The target is a histidine kinase from Desulfobacterales, of which the sequence given may be a single domain.

Target sequence: MKDVFTICVLDDEPIVGDRLKPELEEDGYEVEVFTDSASAIRRLDEKCFDIFITDLKMEGVDGMGFLEKVKESCKNSEVIMITGYATLESVRESFVRGAYDVIAKPFRIDEIRAAVKKARSRVRKTRG

Starting minibinder: MTAREQILREIDQILAELFIMGYRVDRAINEGDMAQAEADTRELGEALVKQGKELLRLARKLEKEDQ

Predicted starting complex, target first:
Amino acid sequence: MKDVFTICVLDDEPIVGDRLKPELEEDGYEVEVFTDSASAIRRLDEKCFDIFITDLKMEGVDGMGFLEKVKESCKNSEVIMITGYATLESVRESFVRGAYDVIAKPFRIDEIRAAVKKARSRVRKTRG
Amino acid sequence: MTAREQILREIDQILAELFIMGYRVDRAINEGDMAQAEADTRELGEALVKQGKELLRLARKLEKEDQ
């Protein structure tokens, strides 16, 4: 099985994707960046990514709604939530709905890299 | 937002952070990753010491708001 993992980044702030994409590509991942949830949802009709990184608060379908759609459409994928608006309720609900991890904004790139690496390990296990 | 509401929001943010850290400890244990479990437990312990002091400070501020 090919070891290249694919990552979808969804955040309506373009600077987030602009920061993450080159760093994750340097780590050997294939990365697609979306700045609106509608575009990311349409992409799910074409493929599932191994790992999704999504902002919690967005216009349109928010990060919780996107998490739900990923878990419905892409059963072997893991989702990492990022948020500058963490409450205990939103964090708990994210995990209840199947998020792999939640990372607060502002984040360091190394925090994302570590979470992705751990999520990758879990994805590999579930694929057999 | 009132001063009381701000204090309650700060408490909630601390609880959210601690919840995330606790989740990571539990996950590492359940996955059998003992090196990760040790690291995550240490991080949680350090956060509990620091955030415990913050919670005591916030409790005092909340008490003053009710006087």

All structures and all changes in binding described here are computational predictions, unconfirmed by measurement.

The first variant mutates the binder's Gln13 to Tyr and Tyr23 to His, both in its first helix, and is predicted to stabilize the complex. Tyr13 grazes the target's Ala86, as the glutamine did, and now also Ala104, while His23 takes over the packing against the target's Phe95. The binder's Arg27 gains a hydrogen bond to the target's Tyr100 but nears the like-charged Lys118, and its Phe19 loses contact with the target's Val91. These mixed changes single out neither mutation. Both are kept in the running best.

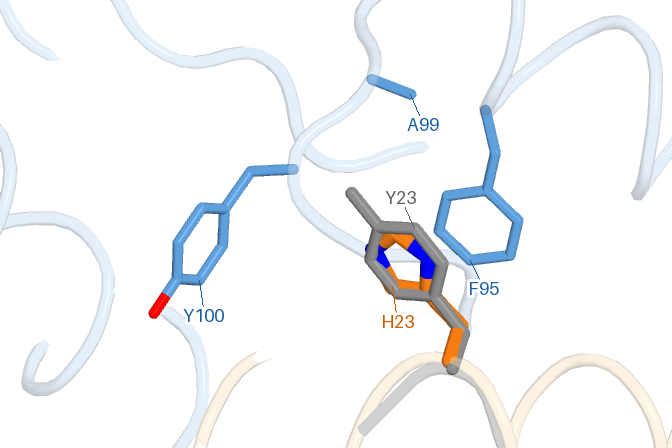
Tyr23 to His, with the old side chain in gray, the new one in orange and the target's Phe95, Ala99 and Tyr100 in blue. The close-ups each come from a single predicted structure, whose polar contacts are dashed; some don't hold up in repeat predictions, and the text doesn't count them.

Mutating Arg27 to Val and Glu31 to Asp is predicted to leave stability about the same. Valine still rests against the target's Tyr100, but gives up arginine's hydrogen bonds to that residue and its salt bridge to Asp101. Asp31 forms a salt bridge with the target's Arg122, which may offset the loss. The running best is unchanged.

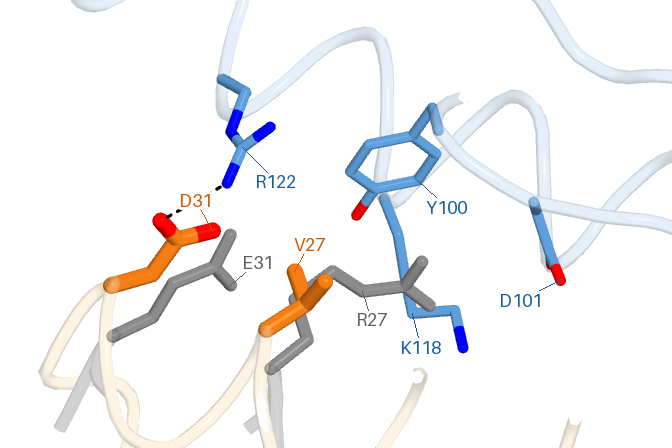
Arg27 to Val and Glu31 to Asp, with the target's Tyr100, Asp101, Lys118 and Arg122.

A variant with Arg9 to Tyr and Arg24 to Lys is predicted to destabilize the complex strongly, and is discarded. The binder's position 9 only skims the target with either residue. Lys24 preserves the salt bridge to the target's Asp101 but loses the hydrogen bond to the backbone of Val102. Arginine's broad guanidinium group can serve both partners at once, so charge alone is probably insufficient here.

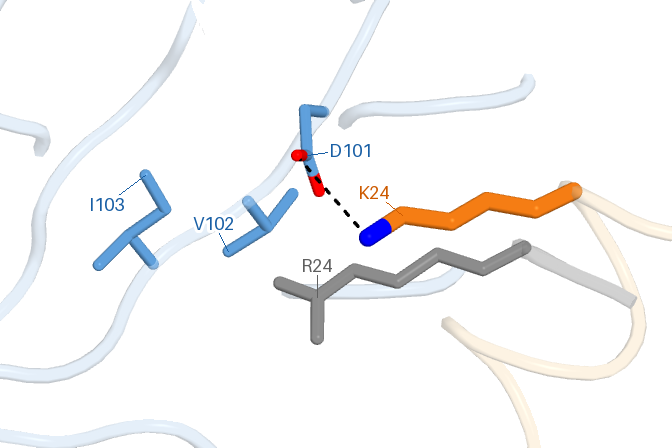
Arg24 to Lys, with the target's Asp101, Val102 and Ile103.

Leu15 to Pro, combined with Arg24 to Met, is also predicted to be strongly destabilizing. The variant has no reliable binding pose, so explanations rest on the running best. There, Leu15 lies against the target's Leu88, and proline would probably distort the binder's helix. Methionine can replace neither of Arg24's polar interactions.

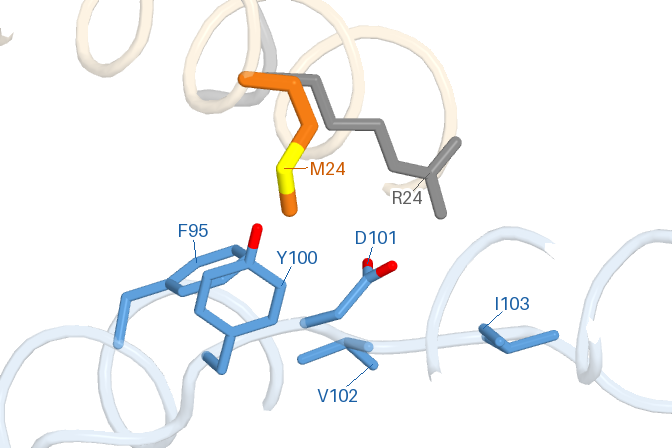
Arg24 to Met, with the target's Phe95 and Tyr100 to Ile103.

The pairing of Glu17 to Met with Glu43 to Ala is predicted to stabilize the complex. Glu17 had no lasting contact, whereas Met17 packs against Ala104 on the target's strand. The binder's Tyr13 settles onto the target's Ala86 and Phe19 regains Val91, although Arg27 loses one hydrogen bond to Tyr100. Position 43, in the binder's second helix, stays clear of the target. Added nonpolar packing is the likeliest explanation, though the mutations are not tested separately. This variant becomes the running best.

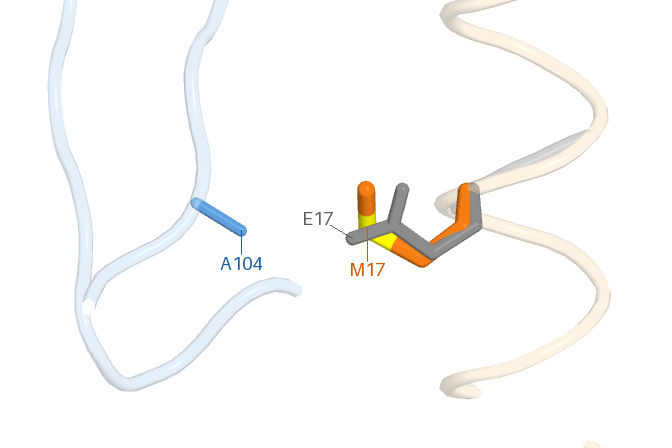
Glu17 to Met, with the target's Ala104.

With His23 to Gly and Arg24 to Met, the prediction is a large destabilization, and no dependable pose emerges. Glycine removes the ring that covered the target's Phe95 and tends to loosen helices, while methionine again forfeits the links to Asp101 and Val102. Either could be responsible.

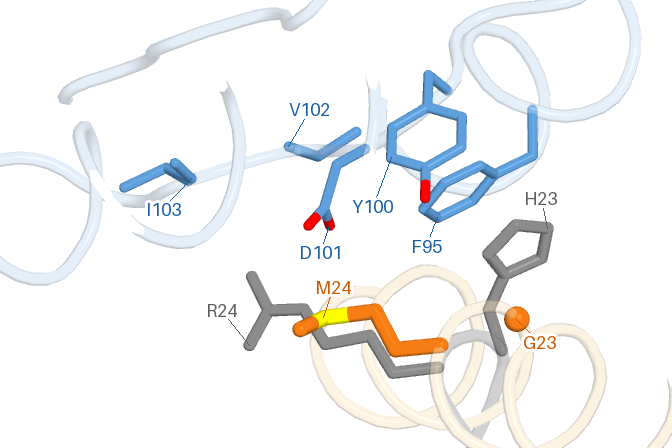
His23 to Gly and Arg24 to Met, laid onto the earlier pose, with the target's Phe95, Asp101 and Val102.

Changing both Phe19 and Arg24 to Glu is predicted to destabilize the complex severely, leaving its geometry uncertain. In the running best, Phe19 lies across Leu88, Val91, Arg92 and Phe95 of a target helix, a largely nonpolar surface ill suited to a carboxylate. Glu24 would face the target's Asp101, turning attraction into repulsion.

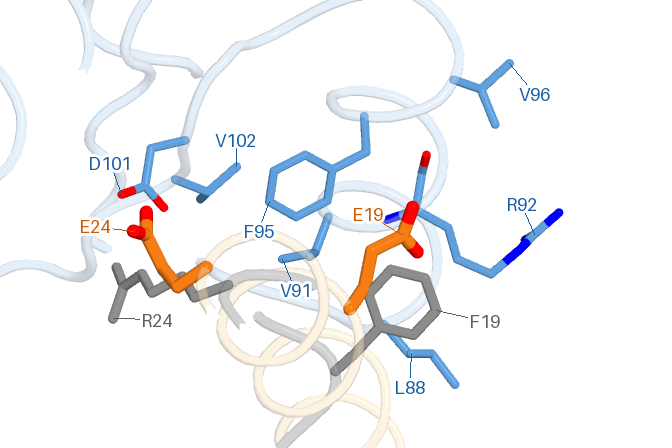
Phe19 to Glu and Arg24 to Glu, laid onto the earlier pose, with the target's Leu88, Val91, Phe95 and Asp101.

Arg24 to Tyr together with Glu31 to Lys brings a large predicted destabilization, again without a trustworthy pose. Tyrosine cannot form a salt bridge with the target's Asp101. Glu31 pairs with the target's Arg122 in the running best, and lysine would presumably repel it.

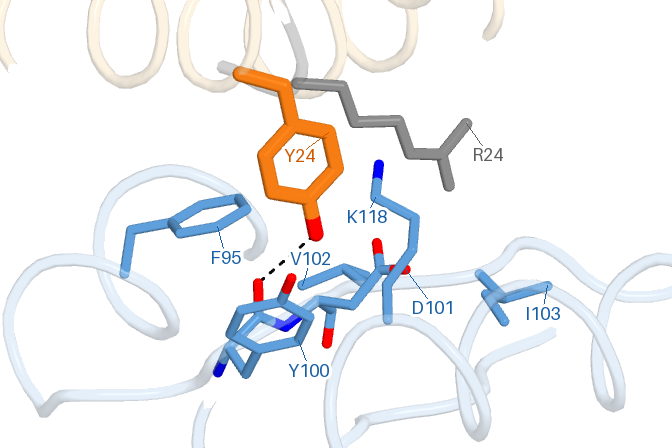
Arg24 to Tyr, with the target's Tyr100, Asp101, Val102 and Lys118.

The variant carrying Ile20 to Arg and Gln36 to Arg is predicted to destabilize the complex greatly. Position 36 only brushes the target's Lys118, before and after. Arg20 abandons isoleucine's packing on the target's Val91 and Val102, instead contacting Phe95, forming salt bridges with Asp101 and Glu111, and hydrogen bonding to the Val102 backbone. Meanwhile, the binder's Arg24 loses that backbone bond and Arg27 loses Asp101. The new arginine seems to compete with its neighbors while sacrificing a hydrophobic contact.

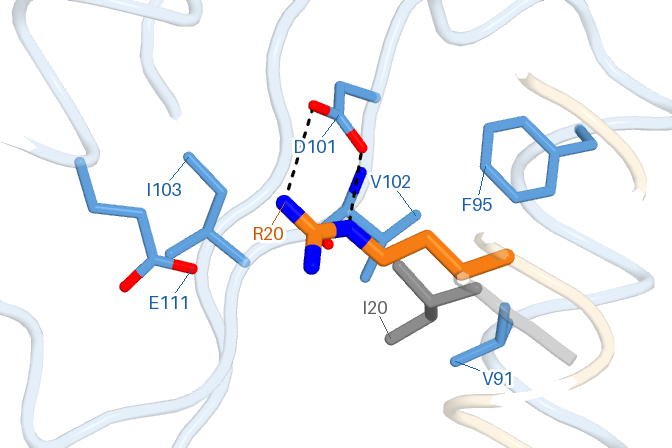
Ile20 to Arg, with the target's Val91, Phe95, Asp101, Val102 and Glu111.

When Leu15 becomes Gln and Arg24 becomes Tyr, the complex is predicted to be strongly destabilized and cannot be modelled with confidence. Glutamine is a polar substitute for the leucine facing the target's Leu88. Every variant lacking Arg24 has fared poorly, which implicates that arginine, although each also carries a second mutation.

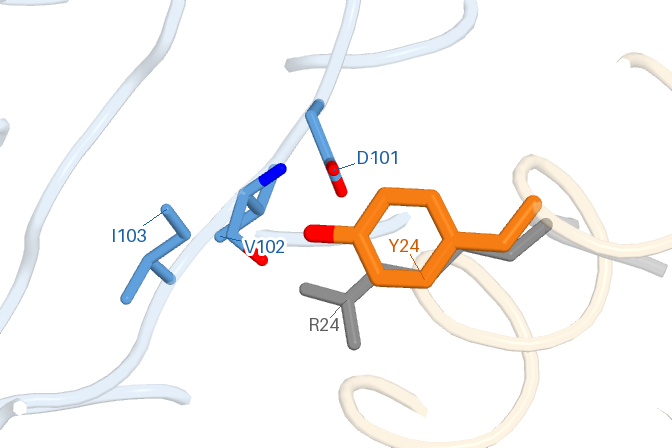
Arg24 to Tyr, laid onto the earlier pose, with the target's Asp101, Val102 and Ile103.

Leu15 to Phe with Asp33 to Arg is predicted to destabilize the complex. Although larger, phenylalanine makes only marginal contact with the target's Leu88, suggesting that shape matters as well as hydrophobicity. Position 33, in a binder loop, had no stable contact, and now brings a positive charge near the target's Lys125. Neither mutation is retained.

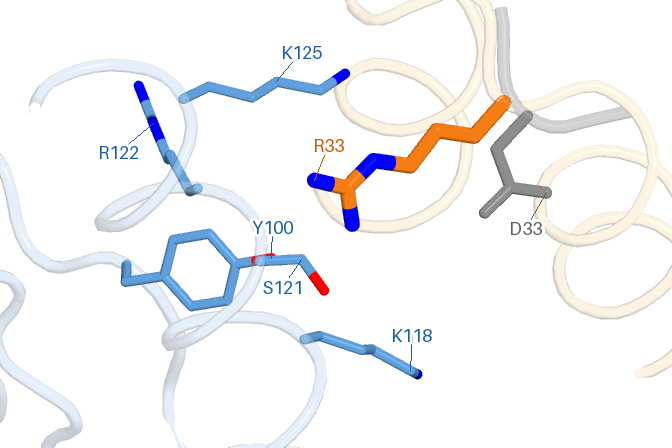
Asp33 to Arg, with the target's Lys118, Arg122 and Lys125.

A large destabilization is predicted for Asp12 to Leu with Tyr13 to His. Asp12 sits against the target's Thr87 and hydrogen bonds to the backbone of Leu88, which a leucine side chain cannot do. His13 only grazes the target's Ala86, and the binder's Leu15 loses its packing on Leu88. This end of the interface appears to loosen as a whole.

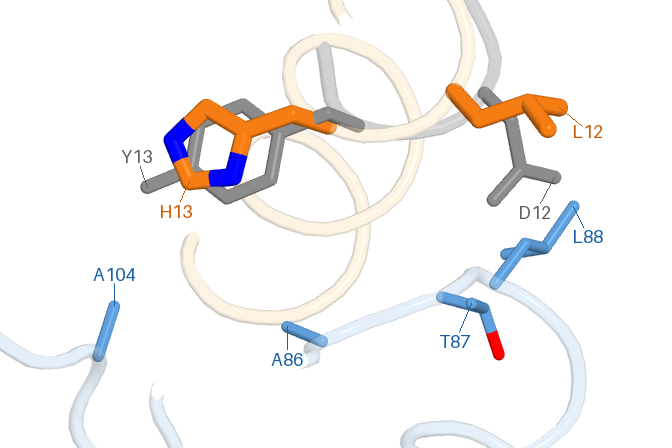
Asp12 to Leu and Tyr13 to His, with the target's Ala86, Thr87, Leu88 and Ala104.

Mutating Ala16 to Asp and Phe19 to Leu is predicted to destabilize the complex sharply, and yields no credible pose. Ala16 fits against Ala86 and Thr87 in a target loop, where aspartate would probably bury a charge in little space. Leucine, by contrast, preserves the hydrophobic character of position 19.

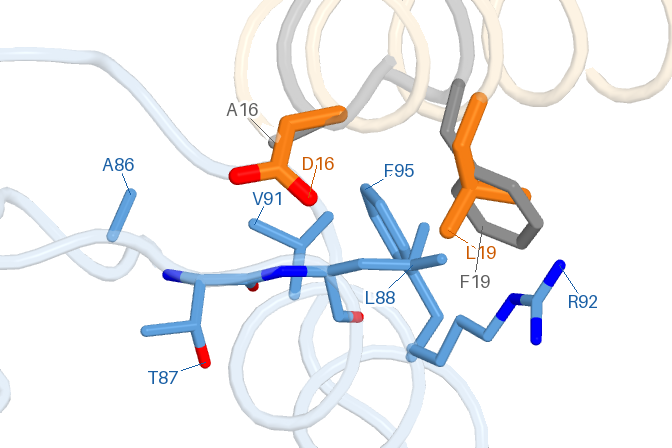
Ala16 to Asp and Phe19 to Leu, with the target's Ala86, Thr87, Leu88, Val91 and Phe95.

Phe19 to Tyr and Ile20 to Met are together predicted to destabilize the complex. Met20 keeps isoleucine's partners, the target's Val91 and Val102, but Tyr19 loses Val91 and the binder's Met17 loses Ala104. The added hydroxyl or the more flexible methionine may disturb a close fit, so the running best stands.

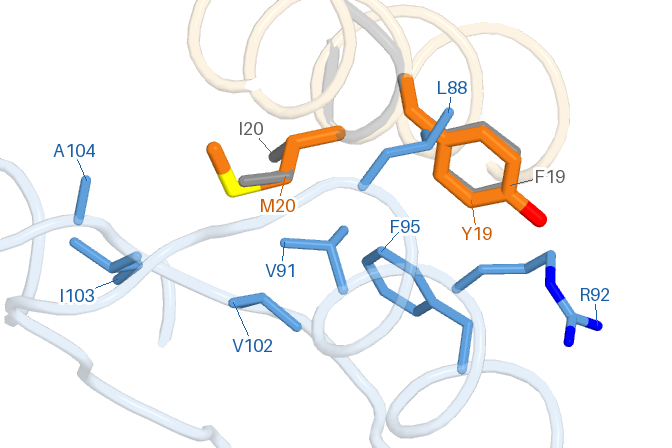
Phe19 to Tyr and Ile20 to Met, with the target's Leu88, Val91, Phe95, Val102 and Ala104.

For Met17 to Tyr with His23 to Val, the prediction is again destabilization. Val23 maintains contact with the target's Phe95, but Tyr17 fails to hold methionine's contact with Ala104. A flexible chain may reach this small residue more readily than a rigid ring, though valine could share the cost.

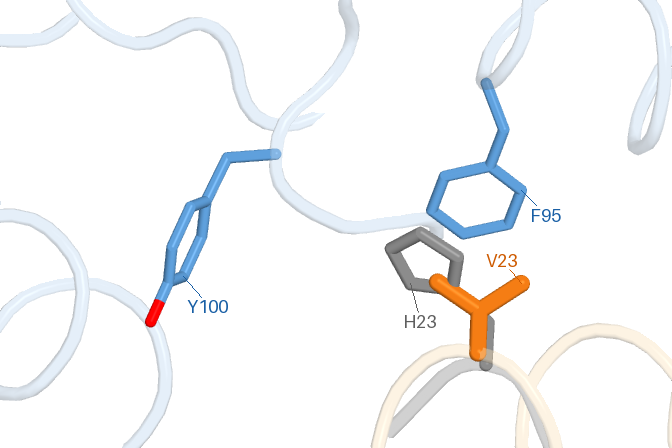
His23 to Val, with the target's Phe95 and Tyr100.

Combining Ala16 to Met with Arg27 to Leu is predicted to destabilize the complex strongly. Met16 extends alanine's contacts to the target's Leu88 and Val91, but the binder's Tyr13 loses Ala86. Leu27 keeps only the packing on the target's Tyr100. Since valine was tolerated at position 27 earlier, crowding at position 16 is the more plausible cause.

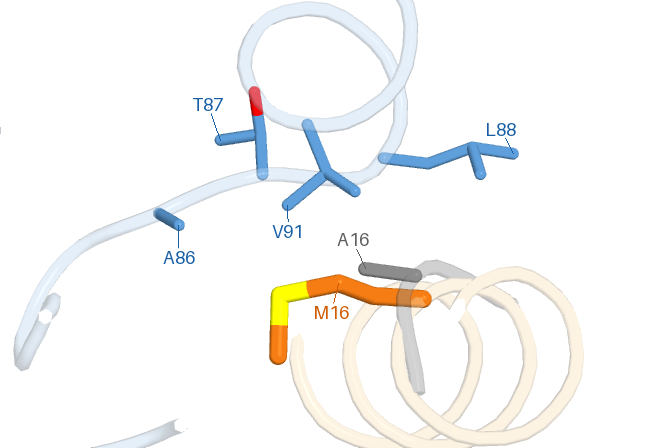
Ala16 to Met, with the target's Ala86, Thr87, Leu88 and Val91.

Phe19 to Leu alongside Arg27 to Val is predicted neither to stabilize nor to destabilize the complex appreciably, and the running best remains. Leu19 retains all of phenylalanine's partners. Val27 sheds arginine's polar interactions, but the binder's His23 picks up a hydrogen bond to the backbone of the target's Tyr100. This tolerance of Leu19 points to Asp16 as the main liability in their earlier pairing.

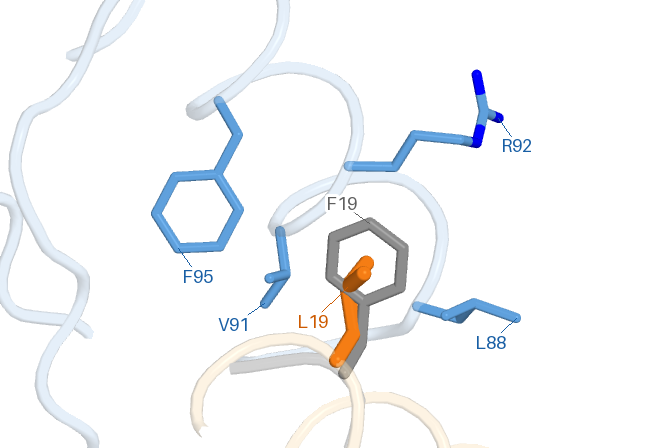
Phe19 to Leu, with the target's Leu88, Val91, Arg92 and Phe95.

Little change in stability is predicted for Leu8 to Ile with Gln36 to Glu, and neither is adopted. The binder's position 8 has no persistent contact with either residue. Glu36, in the second helix, packs against the target's Lys118 and forms a salt bridge with it. That brings no evident gain, perhaps because water competes for peripheral charges.

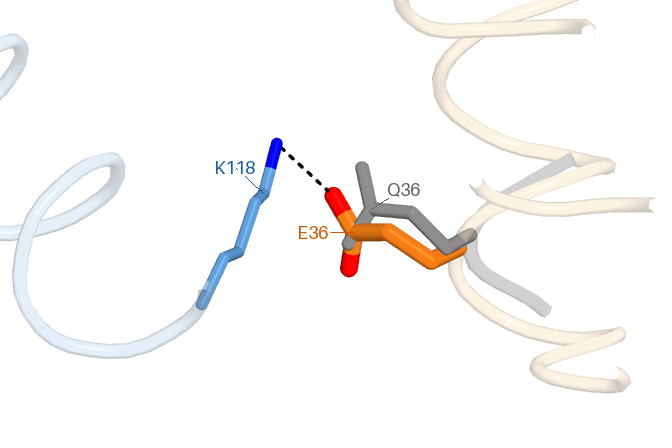
Gln36 to Glu, with the target's Lys118.

Asp12 to His with Met17 to Ile is predicted to destabilize the complex considerably. His12 loses the hydrogen bond to the backbone of the target's Leu88, and the shorter Ile17 scarcely reaches Ala104. The binder's Tyr13 gains contacts with the target's Ala104 and Lys105 backbone, but Leu15 loses Leu88 and Glu31 loses Arg122. Both variants replacing Asp12 thus dislodge Leu15, suggesting that the aspartate positions this end of the helix.

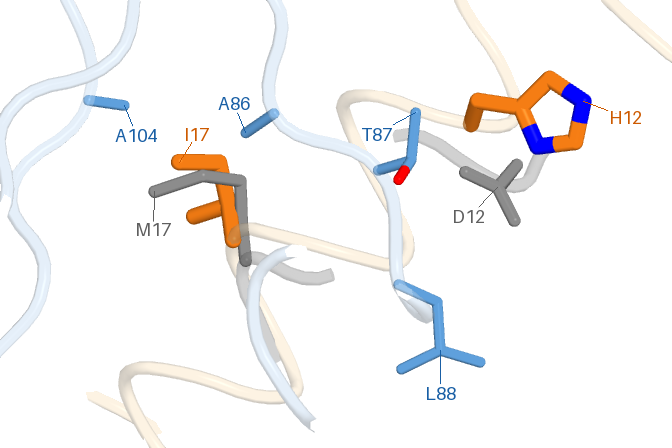
Asp12 to His and Met17 to Ile, with the target's Ala86, Thr87, Leu88 and Ala104.

The best design overall carries Gln13 to Tyr, Glu17 to Met, Tyr23 to His and Glu43 to Ala. It is predicted to form a much more stable complex than the starting design, with a confidently modelled interface.

Final sequence: MTAREQILREIDYILAMLFIMGHRVDRAINEGDMAQAEADTRALGEALVKQGKELLRLARKLEKEDQ

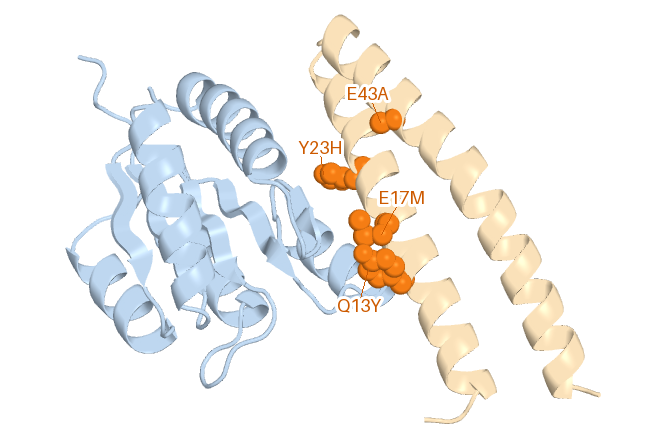
The final complex, with the target in pale blue, the binder in pale orange and the side chains that differ from the start as orange spheres.

For this target, the predictions favor a binder helix with a nonpolar center and a polar anchor on each side. The apparent anchors are Asp12, bonded to the backbone of the target's Leu88, and Arg24, which engages both its Asp101 and its Val102 backbone. Between them, the preferred binder residues are Leu15 against the target's Leu88, a small Ala16 against its loop, Met17 reaching Ala104, Phe or Leu at position 19 across its helix, and Ile20 on Val91 and Val102. The binder's Tyr13 and His23 flank this center, covering the target's Ala86 and Phe95.

The periphery appears more permissive: the binder's position 27 accepts Arg or Val against the target's Tyr100, and an acidic residue at position 31 suits Arg122. The predictions disfavor replacing either anchor, adding charge at positions 16, 19 or 20, enlarging Ala16, putting proline or glycine in the contact helix, and placing positive side chains near the target's Arg122 and Lys125. Because the mutations come in pairs, each of these preferences remains an inference.